The starting design is a helical minibinder of 64 residues, with its first two helices resting against a NUMOD4 domain-containing protein from Bacillota. Every structure and binding effect described here is computed, and none is measured.

The target sequence: MIEIWRNIKDYEGLYQVSNCGRVKRLSNNRQMKEKILRSVKHGRGYLKIGLHKNGSQKDYFIHRLVAQAFIINPINLPEVNHRDENKHNNNISNLEWCSSKYNANYGTRNERCHLYKDKNIILASY

The starting binder: MSEDERLRREMVKALNEFSIHLVETGKEVKSRKQIFRDAEEYFEREGKTEAARVLREYRRRYLQ

Predicted starting complex, target first:
């Protein structure tokens, strides 16, 4: 699969994100060369990255940047799920827009929750 | 799961596949309405009639 780069919303001309889950800083013609940025692991296992604009930094989850740039979301679903449950795999083939309830109950999450045996923990209806 | 929730989930899966196709071919779609029509046509040409049916049914029910 050929790696394709697209602008990150609100950071056009500054940063791009790829269909393989990489983020790059674009060159500034005079002072900065283009550079693939390193991600940082968030406490819940997601990869995040800091983007600078107008003298400030905001942190973003890479899986959301990828999905926002590449995956059609015509009904504005709020969350992005990793299909293989590997939060470091941000390839577009592994990502899907979903509801908060779907994401919270995806895959093996319900099996892990059963270890705590609280009768109010699991709701099966979606 | 309601029939509407199942249809919505299948629609999302089909549009994900279509999104990957667009990326791989360097193509873009220009409007929300055209997205569904273009995706239906793609799946029909690929012989993926179930995905095309899902998108057509979703569009008919919710995007008139």
């Amino acid at each position: 699969m050929i790696e394709i780069w697209r602008n990150i919303k609100d950071y056009e001309g500054l940063y791009q994100v790829s269909n393989c889950g990489r983020v790059k800083r674009l060159s500034n013609n005079r002072q900065m060369k283009e550079k693939i940025l390193r991600s940082v692991k968030h406490g819940r296992g997601y990869l995040k990255i800091g983007l600078h604009k107008n003298g400030s930094q905001k942190d973003y989850f890479i899986h959301r940047l990828v999905a926002q740039a590449f995956i059609i979301n015509p009904i504005n679903l709020p969350e992005v799920n990793h299909r293989d449950e590997n939060k470091h795999n941000n390839n577009i083939s592994n990502l899907e827009w979903c509801s908060s309830k779907y994401n919270a109950n995806y895959g093996t999450r319900n099996e892990r929750c059963h270890l705590y045996k609280d009768k109010n923990i699991i709701l099966a209806s979606y | 799961m309601s029939e509407d929730e199942r249809l919505r989930r299948e629609m999302v899966k089909a549009l994900n596949e279509f999104s990957i196709h667009l990326v791989e071919t360097g193509k873009e779609v220009k409007s929300r309405k055209q997205i569904f029509r273009d995706a239906e046509e793609y799946f029909e040409r690929e012989g993926k009639t179930e995905a095309a049916r899902v998108l057509r049914e979703y569009r008919r029910r919710y995007l008139q």

On binder helix 1, R8, M11, L15 and F18 follow the target loop that carries I72, P74 and I75, while R9 reaches target Y102. Binder N16 and S19 hydrogen-bond to the backbone of target L95 and I72, respectively, and binder I20, V23 and E24 cover the area around target M1, F70 and I92. From helix 2, R32, I35 and F36 also meet the loop. This design is the first baseline, the running best against which each trial is compared.

What happens with N16H and E24M, both on binder helix 1? The pair is predicted to be tolerated, leaving the design about level. Histidine keeps the hydrogen bond to target L95, adds one to the I92 backbone, and leans on I71 and S93 instead of E96. Methionine touches target M1, as glutamate does. Added contacts need not mean a better design, and the baseline stays.

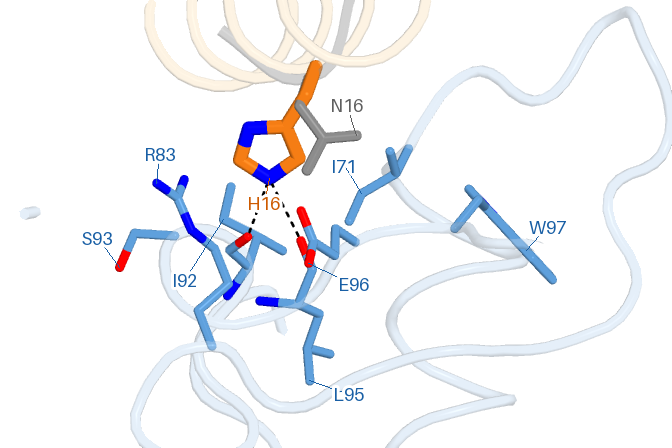
N16H near target I71, I92, S93 and L95, with the old side chain gray, the new one orange and target residues blue. Dashes in these pictures mark polar contacts in a single prediction; a bond that most other predictions lack is treated as absent in the text.

How does I20Y fare on the same helix? It is predicted to be damaging. Tyrosine retains isoleucine's contacts with target I92 and S93 and even hydrogen-bonds to the I92 backbone, but binder N16 loses its bond to target L95. The larger ring may disturb how the neighbouring turn sits.

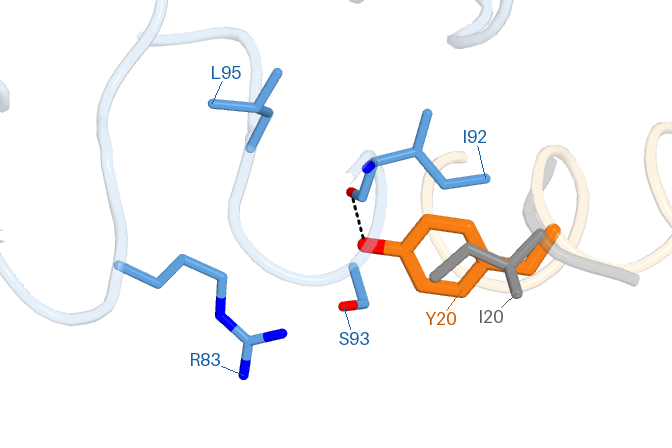
I20Y beside target I92, S93 and L95.

And what of tyrosine one turn along, V23Y? This replacement is predicted to be severely damaging. Valine nestles among target I4, N19, F70 and I92, whereas the variant cannot be placed reliably. A likely reading is that this largely hydrophobic site fits a small branched side chain and lacks room for a ring.

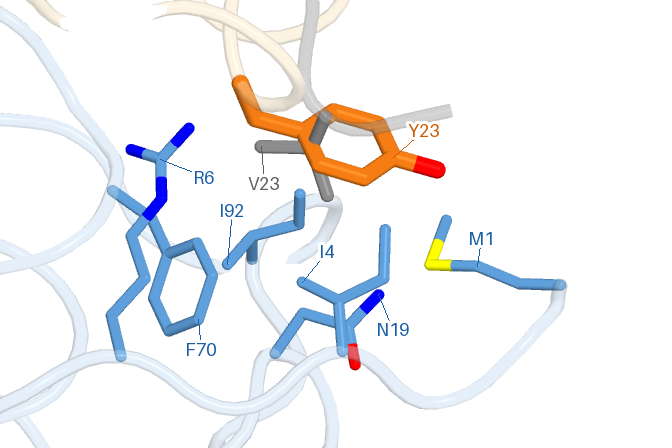
V23Y among target I4, N19, F70 and I92.

Turning to helix 2, what does R32L do? It is predicted to be highly damaging. Leucine still touches target P74 but cannot make arginine's hydrogen bond to that backbone. Binder M11 and V12 pick up target P74 and L77, respectively, while binder N16 loses its bond to target L95. Position 32 may prefer a long polar side chain, and the extra nonpolar contact does not compensate.

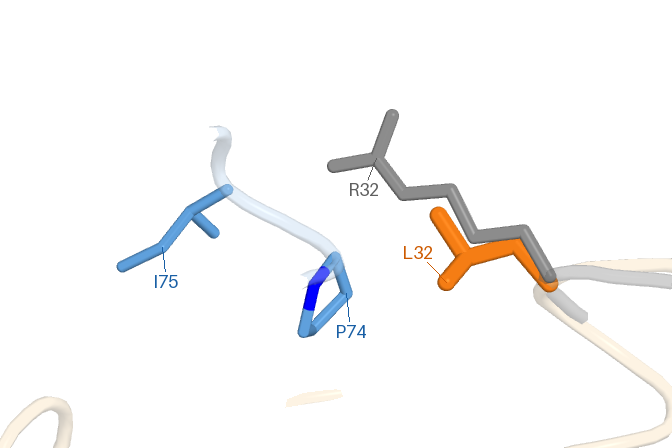
R32L next to target P74 and I75.

What if R9M, L15Y, E28P and F36M come together? The set is predicted to be very damaging. Binder positions 9, 15 and 36 keep their partners, Y15 adds target I72, and loop position 28 loses only a faint touch on target R6. These contacts do not explain the drop, and no one replacement can be blamed.

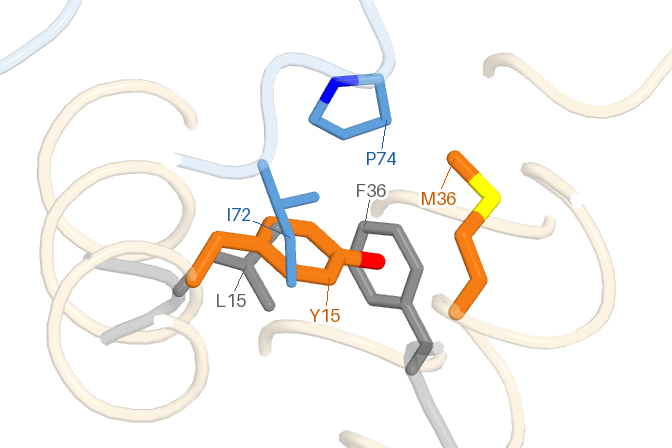
L15Y and F36M around target I72 and P74.

How about R8A with V23E, near opposite ends of helix 1? Together they are predicted to be severely damaging. In the baseline, R8 lies against target I75 and V23 occupies the site by target F70, but the variant has no dependable placement. Burying a carboxylate among nonpolar groups is a plausible cost, though this trial cannot separate the two replacements.

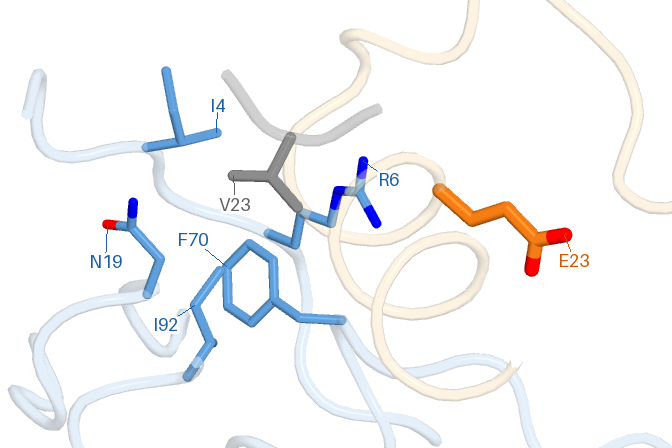
V23E laid onto the baseline pose, near target I4, N19, F70 and I92.

What comes of Q34E on helix 2? It is predicted to be advantageous, and it enters the baseline. Neither glutamine nor glutamate holds a lasting contact with the target, so the contacts offer no explanation. The new negative charge might help the binder's own helix, which has several basic residues nearby, but that is conjecture.

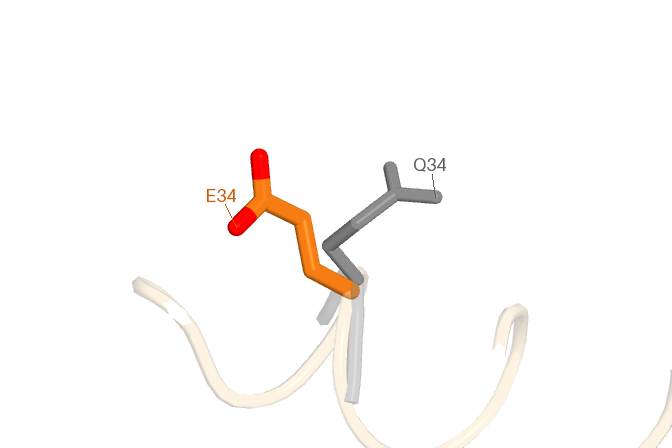
Q34E, with no target residue close enough to draw.

Where do R8L and N16S take helix 1? They are predicted to be advantageous, and both are carried forward. Leucine only grazes target I75, where arginine rests more fully. Serine gives up the hydrogen bond to target L95 and just brushes I71, R83 and E96. Meanwhile binder L15 gains target I72. Perhaps the smaller side chains let the helix settle differently; either way, the bond to L95 appears dispensable.

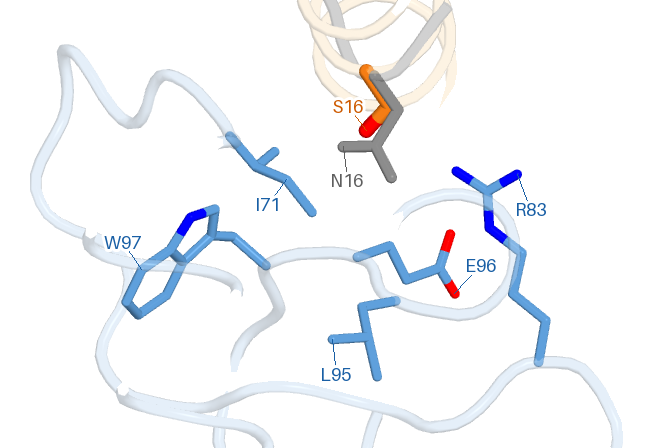
N16S near target I71, R83, L95 and E96.

What follows from S19I, I20M, R32I and I35W, spread over two helices? The combination is predicted to be highly damaging, and no trustworthy binding arrangement emerges. Isoleucine side chains cannot supply the hydrogen bonds that binder S19 and R32 make to the backbone of target I72 and P74. Methionine reshapes the surface facing target I92, and tryptophan may crowd the loop. Any of these could contribute.

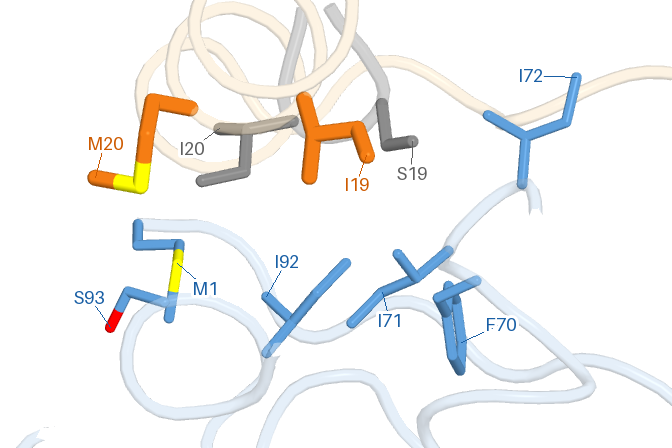
S19I and I20M with target I71, I72, I92 and S93.

How does the binder respond to L8A and F36M? This pair is predicted to be very damaging. Position 8 loses its light touch on target I75, and position 36 no longer holds target P74. Aromatic rings stack well against proline, so losing phenylalanine is a reasonable suspect, especially as the earlier set containing F36M also fares badly. Neither trial isolates it.

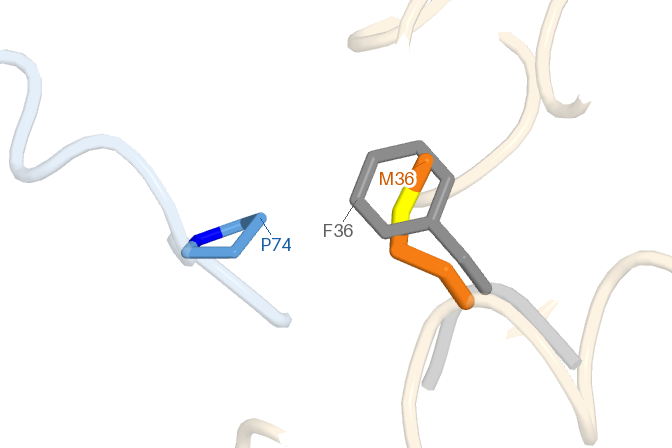
F36M beside target P74.

What about D4P, L8T and V12S on helix 1, plus K33E on helix 2? The group is predicted to be advantageous, and all four join the baseline. Threonine trades a glancing contact with target I75 for packing against L77. Where valine merely skims target L77 and W97, serine hydrogen-bonds to the W97 backbone, a role suited to a small hydroxyl side chain. Binder positions 4 and 33 stay off the target. Elsewhere, binder M1 reaches target Y102, binder I20 meets target M1, and binder K13 approaches the like-charged target R83. The credit belongs to the set.

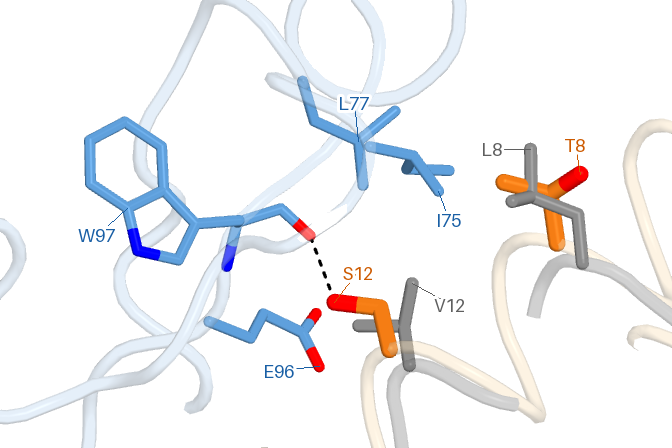
V12S and L8T near target I75, L77 and W97.

What is the effect of L22K on helix 1 with I35Q on helix 2? They are predicted to be severely damaging. Both original residues cover target I72. Lysine leaves it for a faint contact with target R6, while glutamine keeps I72 but loses P74. Binder I20 and E24 also release target M1, although binder F36 and L63 gain target I75. Polar groups probably make a poor cover for this nonpolar loop.

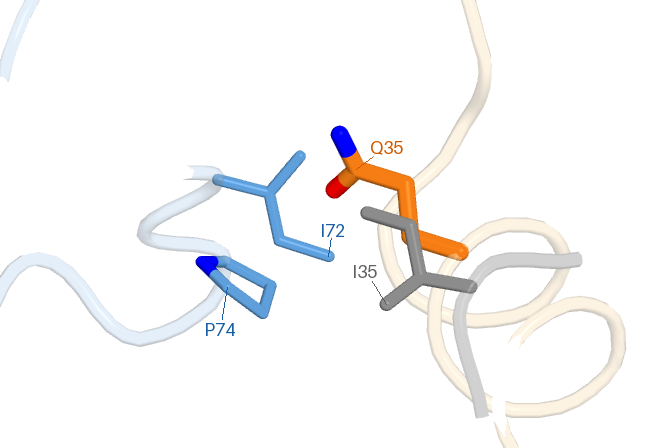
I35Q against target I72 and P74.

How do two leucines on helix 1, F18L and E24L, work out? They are predicted to be highly damaging. Position 18 still meets target I72, but position 24 now scarcely reaches target M1. Binder I20 loses target M1 and binder L22 loses target I72, even as binder R32 regains a bond to the P74 backbone that the baseline now lacks. Looser packing at both patches may be responsible.

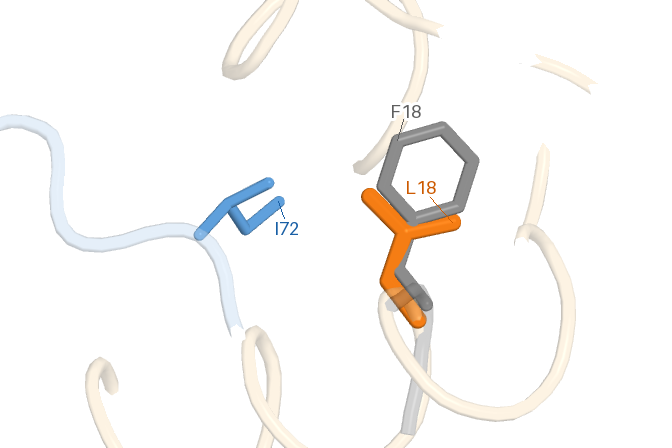
F18L next to target I72.

What happens when L15K on helix 1 joins Y58M on helix 3? The result is predicted to be very damaging. In the baseline, L15 sits on target I72 and P74, and binder Y58 on target I75; the variant finds no convincing position. A charge pressed against those hydrophobic residues could be costly, as could losing the ring.

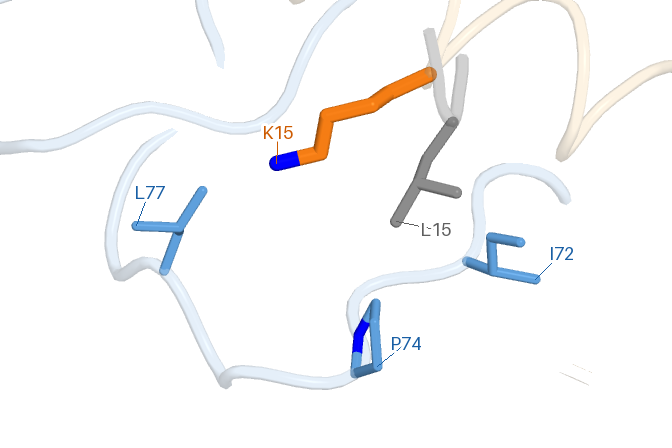
L15K laid onto the baseline pose, by target I72, P74 and L77.

And E5D, S12P, K13R and L22V, all along helix 1? This set is predicted to be damaging. Arginine, still near target R83, now touches it, forms a salt bridge with E96 and hydrogen-bonds to Y102, and binder S16 bonds to target L95. However, proline swaps the bond to target W97 for contact with L77, and aspartate loses light contacts with target K101 and Y102. Binder T8 leaves target L77, and target I72 loses binder L15 and is hardly reached by V22. Thinner packing or a proline-strained helix may outweigh the gains.

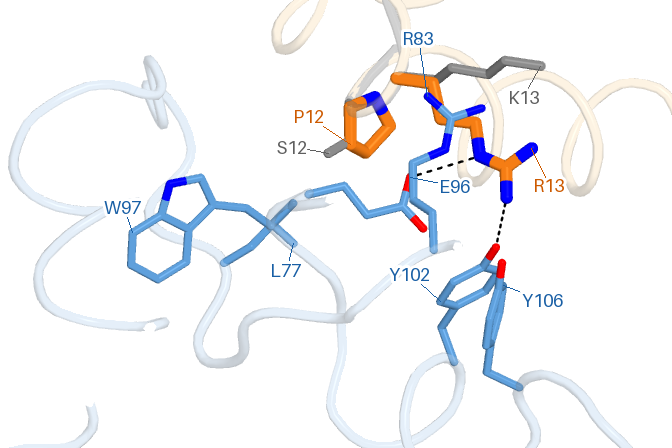
K13R and S12P near target L77, R83, E96, W97 and Y102.

What do E5A, M11Q, F18R and L22E do to that helix? They are predicted to be severely damaging, leaving the binder's placement uncertain. Binder E5 only brushes the target, but M11 covers target I75, and binder F18 and L22 cover target I72. Making all three polar or charged probably removes much of the hydrophobic match.

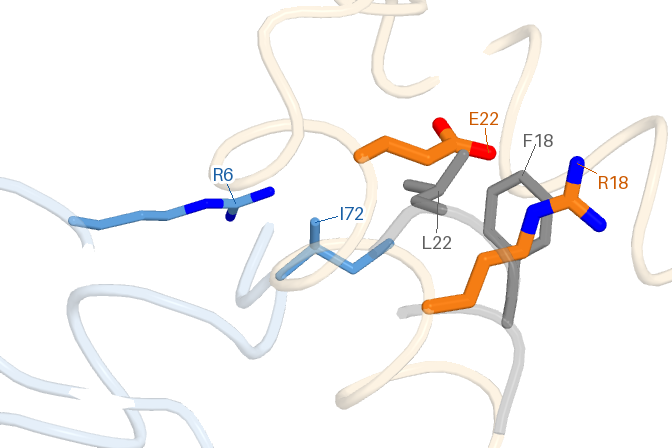
F18R and L22E laid onto the baseline pose, with target R6 and I72.

What does K13R do alone? It is predicted to be tolerated, with no clear change, so the baseline keeps lysine. Arginine adds packing and a salt bridge with target E96 yet remains close to the positive target R83, which may offset the attraction. This suggests that the earlier loss involving K13R depends on its companions.

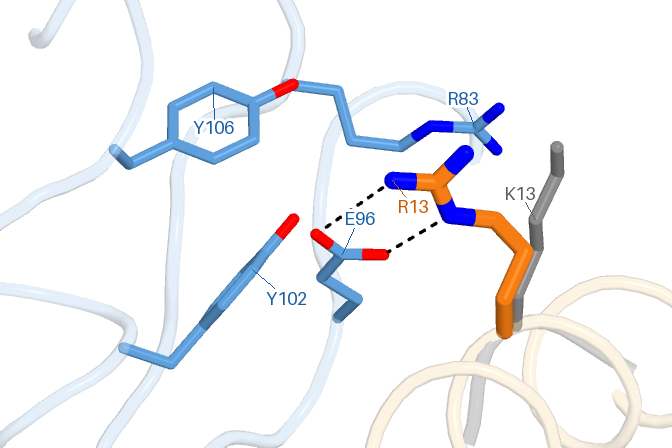
K13R beside target R83, E96 and Y102.

How does helix 1 take R9E with L22A? The pair is predicted to be damaging. Glutamate keeps target Y102, adds C98 and hydrogen-bonds to S99, but alanine loses leucine's hold on target I72. Binder L15 also leaves I72 and binder I35 leaves target P74, despite new contacts to those residues from binder S19 and R32. Every trial that replaces L22 fares worse, hinting that its nonpolar bulk matters, though it never changes alone.

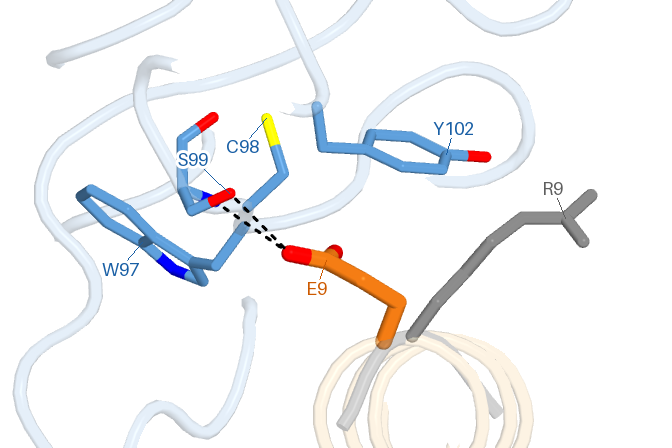
R9E near target C98, S99 and Y102.

The best design overall carries D4P, R8T, V12S, N16S, K33E and Q34E, which together are predicted to be strongly advantageous over the start, with a confidently modelled interface.

Its sequence: MSEPERLTREMSKALSEFSIHLVETGKEVKSREEIFRDAEEYFEREGKTEAARVLREYRRRYLQ

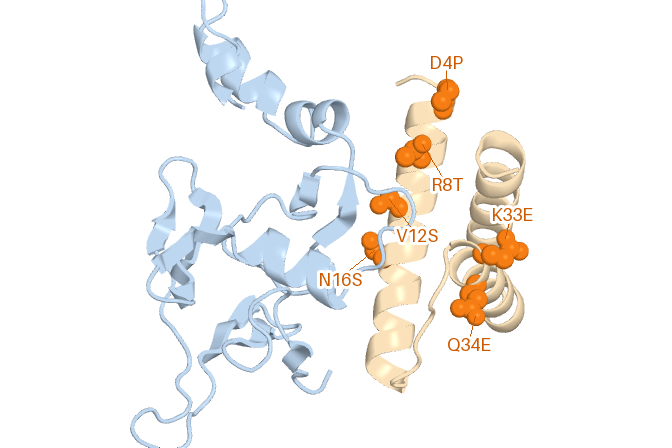
The whole final complex, with the target pale blue, the binder pale orange and side chains that differ from the start as orange spheres.

So what does this target want from a binder? The predictions favor hydrophobic cover over target I72, P74 and I75, supplied by binder M11, L15, L22 and I35 and the aromatic F18, F36 and Y58, although that evidence comes from grouped replacements. They favor compact branched side chains at binder 20 and 23, facing target I92 and F70, and arginine over leucine at 32. Serines at binder 12 and 19 offer hydrogen bonds to the target backbone, and the preferred design also has threonine at 8, serine at 16 and glutamate at 34, away from the interface. The predictions argue against tyrosine at 20 or 23, against polar or charged groups on the hydrophobic face, and against giving up packing on the loop in exchange for extra hydrogen bonds or salt bridges.